Substitutions in a minibinder against the regulatory protein Spx

The target was the regulatory protein Spx from Alphaproteobacteria.

Target sequence: MLTVYGLKTCDTTKKSLKWLERRDVPHRYLDVRADGVDIERLTLWAMEVGWEALMNRGSTTWRNLPDVIRENVTEDTALALMVENPTLIKRPVIEVENGLIVGFKPQQQRDLEAAIK

Starting minibinder sequence: SAAERRQALINDLRQAIRNQLEKRGMAEEIPGFMAAFSRWLAGNPHSNAAAMIDFILAELEPIEADFRRRTGQ

Structure prediction before any mutation:
């Protein structure tokens, strides 16, 4: 089962959902704020791609972190912050049968194309 | 477990504070800060990362202000 994690107000999340719908790909959508992403799932994601790849450094929450925190972030702190502030998680995160796709730039679209075949 | 994850977070935050104060030549502030943080944690046993960071920011502010004065930052 293919699962898209994101926010309906996020243009990139919407783009990924339309991309799947146009191709008639079975999928479900989970809202990272309303449905939440628990620490166990985030830990599995971080094992797959690294917490750095999951971090949305463009978010207001990230920019507002004190320098002492932002300059010294480790995995445990990053994952705790993501659970508490889901906007810190990059969007979309797409779970596929054999992997995880984070974001929806051209490379991620190619990866997703390969995964749905 | 949740308790182990919370303790790991606390340990990471302590190390982050230690690193920053040492880098700024303010290692003398570390024992006082850690005592204050320990007292706050004891009074806030269910606090999350955001709450800990809010406490850390508030407790560091006078130290950071003093650093900025001394360095002309």
């Amino acid at each position: 089962m293919l699962t898209v994690y994101g926010l309906k107000t996020c243009d990139t999340t919407k783009k990924s959902l339309k991309w799947l719908e146009r191709r008639d790909v079975p999928h479900r959508y989970l809202d990272v704020r309303a449905d939440g992403v628990d620490i166990e799932r985030l830990t599995l994601w971080a094992m797959e791609v690294g917490w750095e790849a999951l971090m949305n450094r463009g978010s207001t929450t990230w920019r507002n972190l004190p320098d002492v925190i932002r300059e010294n972030v480790t995995e445990d702190t990053a994952l705790a912050l993501m659970v508490e502030n889901p906007t810190l998680i990059k969007r979309p995160v797409i779970e596929v049968e054999n992997g995880l796709i984070v974001g929806f730039k051209p490379q991620q679209q190619r990866d997703l194309e390969a995964a749905i075949k | 477990s949740a308790a182990e994850r919370r303790q790991a977070l606390i340990n990471d935050l302590r190390q982050a504070i230690r690193n920053q104060l040492e880098k700024r030549g303010m290692a003398e502030e570390i024992p006082g800060f850690m005592a204050a943080f320990s007292r706050w944690l004891a009074g806030n046993p269910h606090s999350n990362a955001a709450a800990m960071i809010d406490f850390i920011l508030a407790e560091l502010e006078p130290i950071e202000a003093d650093f900025r004065r001394r360095t002309g930052q």

All structures, and all judgments of whether a substitution strengthened, weakened or preserved binding, were computed rather than measured.

The first step, N19Q, was predicted to be deleterious. N19, in the binder's first helix, only grazed target N72. Glutamine offers the same amide on a longer arm, but the variant could not be placed reliably on the target, so the cause remained unclear. The starting design stayed the parent, the best design so far.

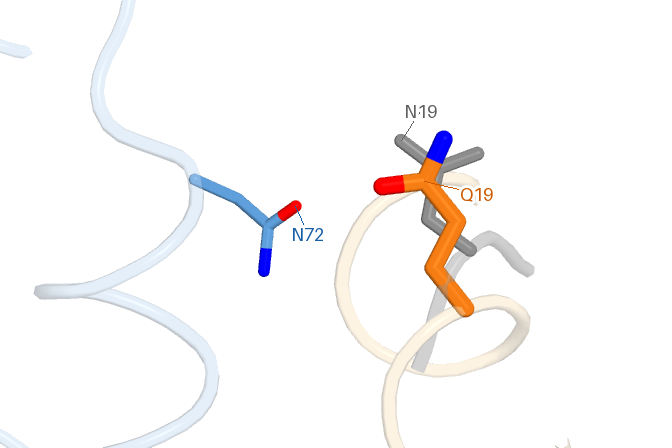
N19Q beside target N72, with the old side chain in gray, the new one in orange and the target in blue. Each close-up shows one of several predicted models, with close polar atoms joined by dashes; the description keeps to bonds found in a majority of the models.

With L9M, predicted binding was weaker. L9, also in helix 1, rested against target T77 and A80. The variant gave no dependable pose, but a branched leucine may fit these small residues better than a longer, more flexible methionine.

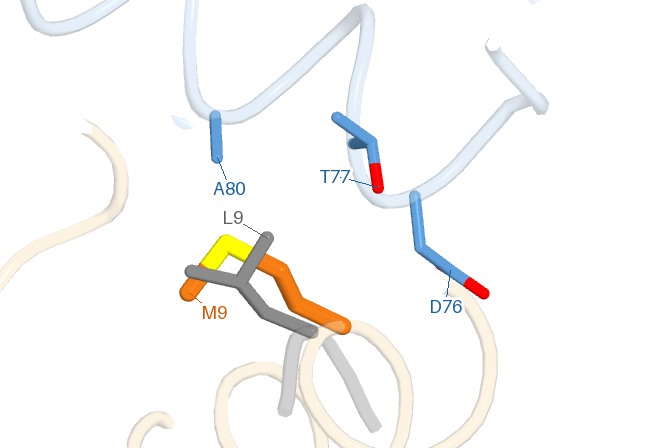
L9M with target D76, T77 and A80.

The D12Y+N48Y variant was predicted to bind more weakly than the parent. D12 in helix 1 had hydrogen-bonded to target T74, and the binder's loop residue N48 had lain against target E84. Bulky rings may fit poorly at these polar contacts, though the binding mode was uncertain and neither tyrosine could be blamed individually.

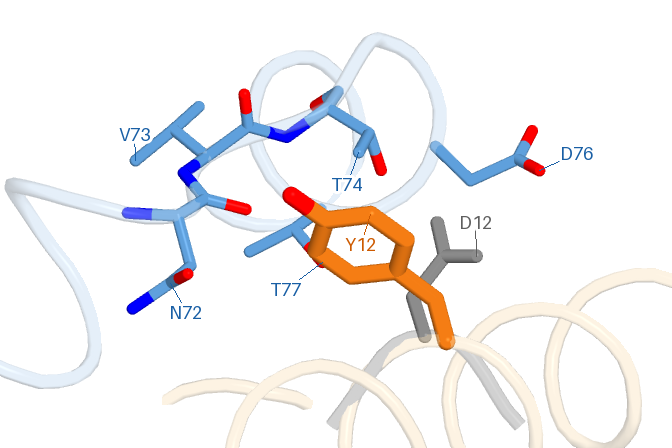
D12Y, laid onto the parent's pose, with target N72, V73, T74, D76 and T77.

Next came A8R+I17V, for which predicted binding was much stronger. In helix 1, A8 had simply touched target D76, whereas arginine kept that contact and added a salt bridge. Binder D12 also gained packing against target T74. Position 17 only brushed target V68 with either side chain. The new charge pair was the likelier source of the gain, although the two substitutions were not separated. This variant became the parent.

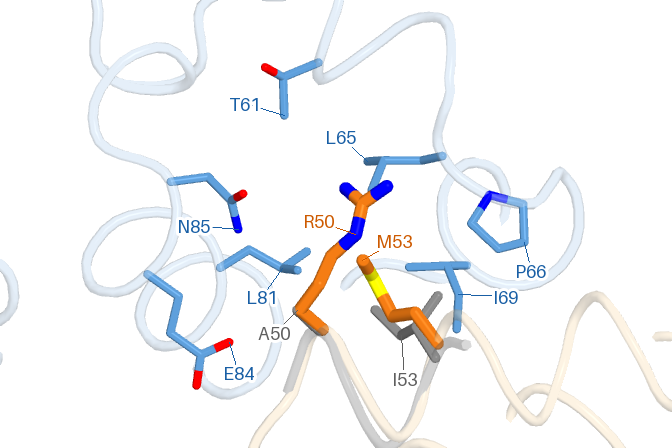
I53M+A50R with nearby target residues, including P66, I69, L81 and E84.



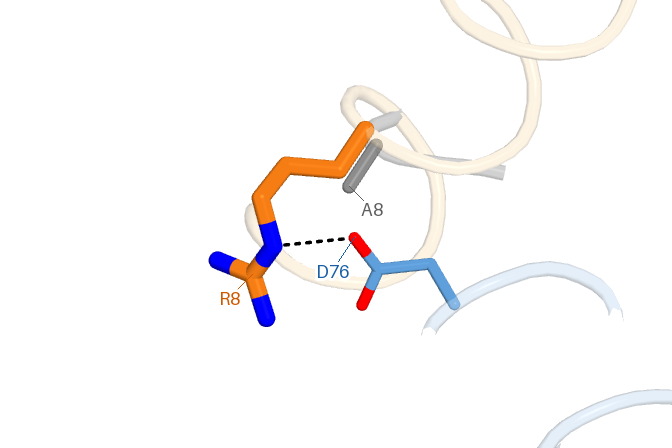
A8R beside target D76.

In the step just before that one, A50R+I53M had been made on the starting design and was predicted to be deleterious. In helix 3, the backbone of A50 hydrogen-bonded to target E84, while I53 sat against target P66, I69 and L81. No reliable pose emerged. Arginine may have crowded the backbone contact, or methionine may have suited the hydrophobic patch less well. Neither was carried forward.

L57A, made on the A8R+I17V parent, was predicted to be beneficial. This helix 3 position contacted target P66 as either leucine or alanine. Binder I53 regained packing against target L81, while binder R5 lost its salt bridge to target E40. The smaller side chain perhaps let the helix settle better against the hydrophobic patch. L57A was carried into the parent.

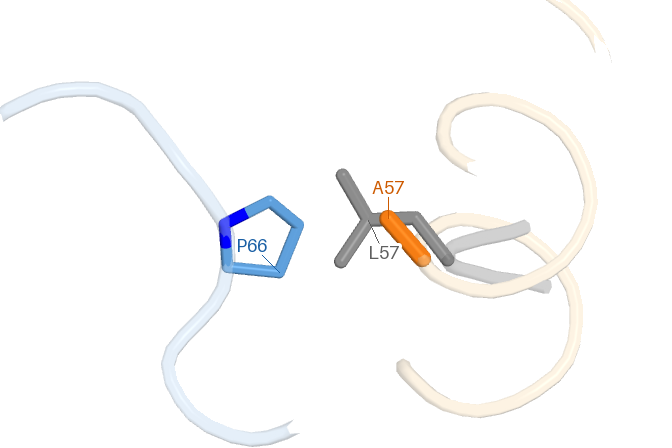
L57A beside target P66.

For R5E+A57S, predicted binding was far weaker. Position 5 in helix 1 still touched target I39, and position 57 still touched target P66, but a hydrogen bond that the parent made from N19 to target N72 disappeared. Glutamate may have been repelled by target E40, and a serine hydroxyl may have been a poor partner for the nonpolar proline ring. Their shares of the loss were unknown.

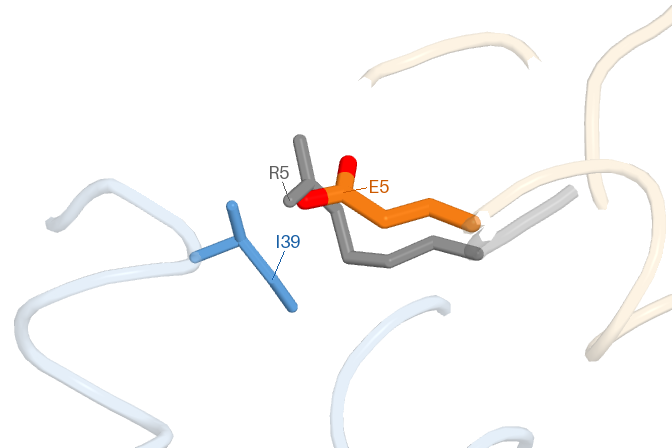
R5E beside target I39.

The L9G+L13K step was predicted to be strongly deleterious. In helix 1, L9 had covered target T77 and A80, and L13 had lightly touched target I69 and T77. The variant had no trustworthy pose, but chemistry suggested two possible costs: glycine removes the packing side chain and tends to destabilize a helix, and lysine puts a charge beside a largely nonpolar surface.

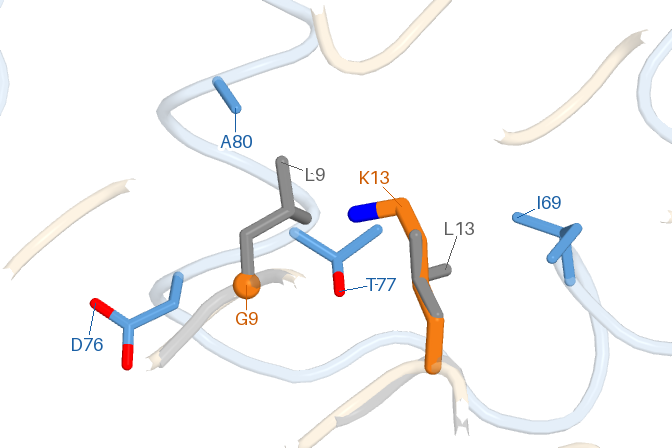
L9G+L13K, laid onto the parent's pose, with target I69, D76, T77 and A80.

A variant carrying R8H+A16S was predicted to bind much more weakly. In the parent's first helix, R8 formed the salt bridge to target D76 and A16 lay against target N72. Histidine is shorter than arginine and mostly uncharged, so it probably could not sustain the bridge, while serine made a small nonpolar contact polar. With the pose unresolved, both explanations remained inferences.

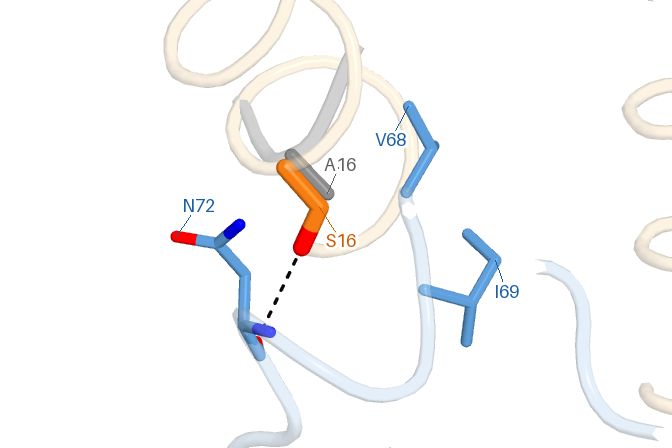
A16S with target V68, I69 and N72.

N48H weakened predicted binding. The loop asparagine had packed against target E84, which histidine hardly reached. The salt bridge from binder R5 to target E40 returned but evidently did not compensate. The compact amide seemed the better fit here, next to where the binder's A49 and A50 backbone held target E84.

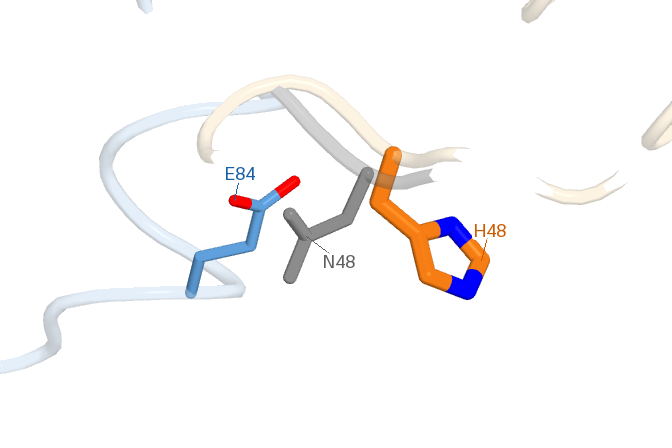
N48H beside target E84.

On its own, R8H was predicted to be deleterious. Histidine still touched target D76 but made no salt bridge, and the variant fell behind even though binder R5 again paired with target E40. This supported the value of a positive charge at position 8. The loss was smaller than with R8H+A16S, suggesting that the serine had carried a cost of its own.

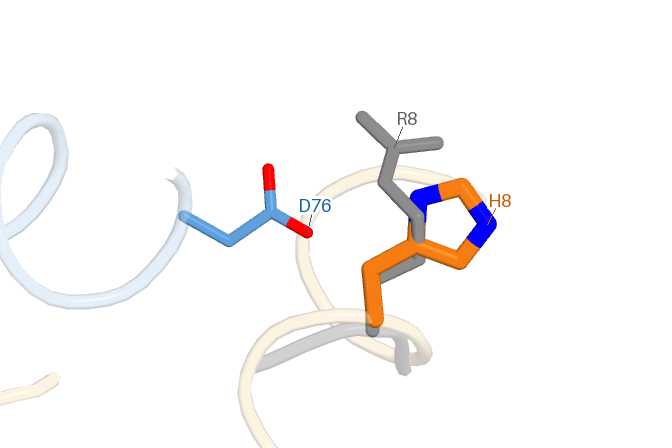
R8H beside target D76.

After I56L, predicted binding was far weaker. I56 in helix 3 had only skimmed target V68, and leucine made no consistent target contact. Elsewhere, binder D12 traded its packing on target T74 for hydrogen bonds to target T77, and binder R5 bridged to target E40. So faint a direct contact did not explain so large a loss. The change in branching may have altered how the binder's helices sat together.

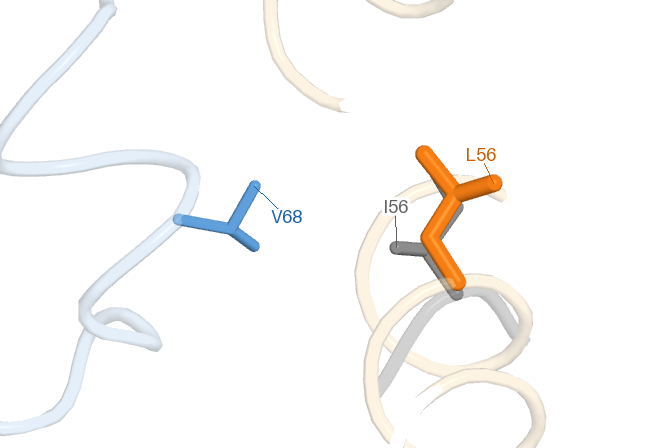
I56L beside target V68.

R8K+L60S was predicted to be highly deleterious. Lysine preserved both the packing and the salt bridge with target D76. In helix 3, however, serine gave up the contact that L60 had made with target V68, and a new hydrogen bond from binder Q20 to target E71 did not rescue the variant. Lost hydrophobic packing was the more plausible cause, though a cost from lysine could not be excluded.

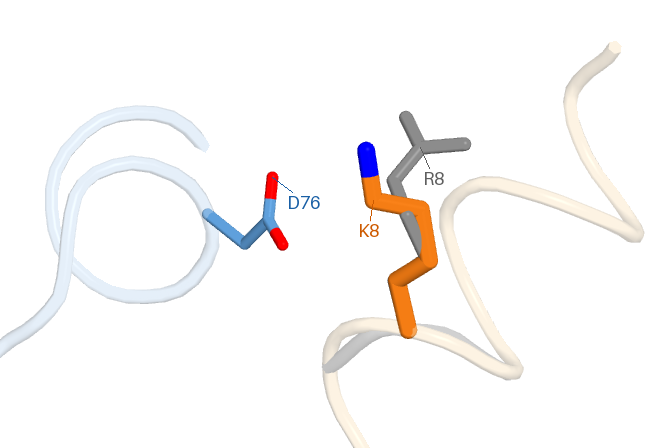
R8K beside target D76.

The D12K variant was predicted to bind far more weakly. D12 sat close to the like-charged target D76, so reversing its charge might have seemed attractive. Yet lysine only lay against target T74 and D76, with no salt bridge and without the hydrogen bond to T74. Binder R8 also lost its packing on target D76, and binder N19 its hydrogen bond to target N72. The fit of the short aspartate apparently outweighed any repulsion.

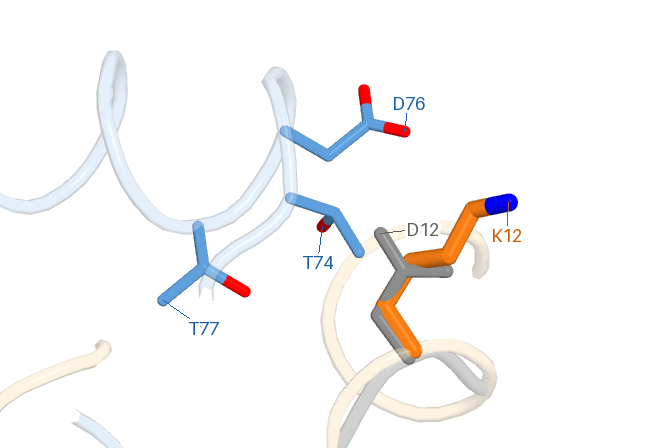
D12K with target T74, D76 and T77.

With Q20Y, the design was predicted to bind more tightly. Glutamine at this helix 1 position had contacted only target V68, whereas tyrosine spread across target D67, V68 and E71. Target E71 also switched its salt bridge from binder K23 to binder R24. The broad ring probably helped by covering the valine and the nonpolar stems of its acidic neighbors. This variant became the parent.

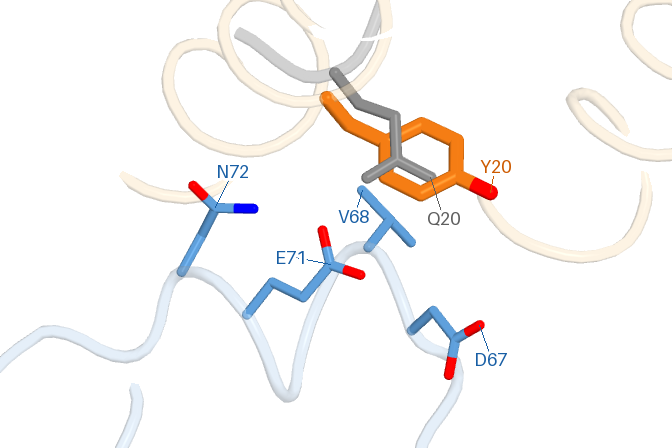
Q20Y with target D67, V68, E71 and N72.

D12H gave weaker predicted binding than that parent. Histidine touched target T74 and D76 and hydrogen-bonded to D76, but the hydrogen bond to T74 was gone, and binder R8 no longer packed against target D76. As with lysine, a larger residue at position 12 seemed to intrude on the arginine's partner while giving up its own bond. Aspartate was retained.

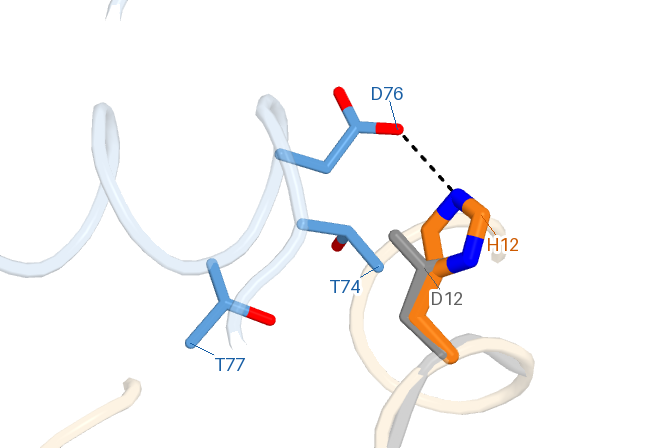
D12H with target T74, D76 and T77.

The best design overall carried A8R+I17V+Q20Y+L57A. It was predicted to bind much more tightly than the starting design, and its interface was modelled with confidence.

Final sequence: SAAERRQRLINDLRQAVRNYLEKRGMAEEIPGFMAAFSRWLAGNPHSNAAAMIDFIAAELEPIEADFRRRTGQ

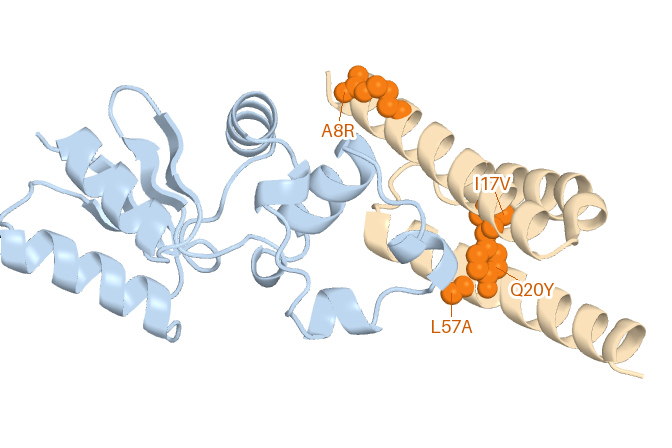
The final complex, with the target in pale blue, the binder in pale orange and the side chains that differ from the start as orange spheres.

Along binder helix 1, the predictions favored arginine at position 8 to pair with target D76, leucine at 9 against target T77 and A80, and a short aspartate at 12 to hydrogen-bond with target T74. They also favored alanine at 16 and asparagine at 19 beside target N72, and tyrosine at 20 across target D67, V68 and E71, with binder R24 supplying a salt bridge. Binder R5 rested on target I39, but its bridge to target E40 appeared dispensable. In the loop and helix 3, the preferred design held target E84 with N48 and the backbone of A49 and A50. It met the hydrophobic surface of target P66, V68, I69 and L81 with nonpolar side chains: I53, a small A57 and L60, with isoleucine kept at 56.

The predictions disfavored larger residues at binder position 12, histidine at 8 or 48, and even the conservative-looking L9M, N19Q and I56L. On the less certain evidence of paired substitutions, they also argued against an acid at position 5 and against polar or charged replacements at the binder's nonpolar contacts.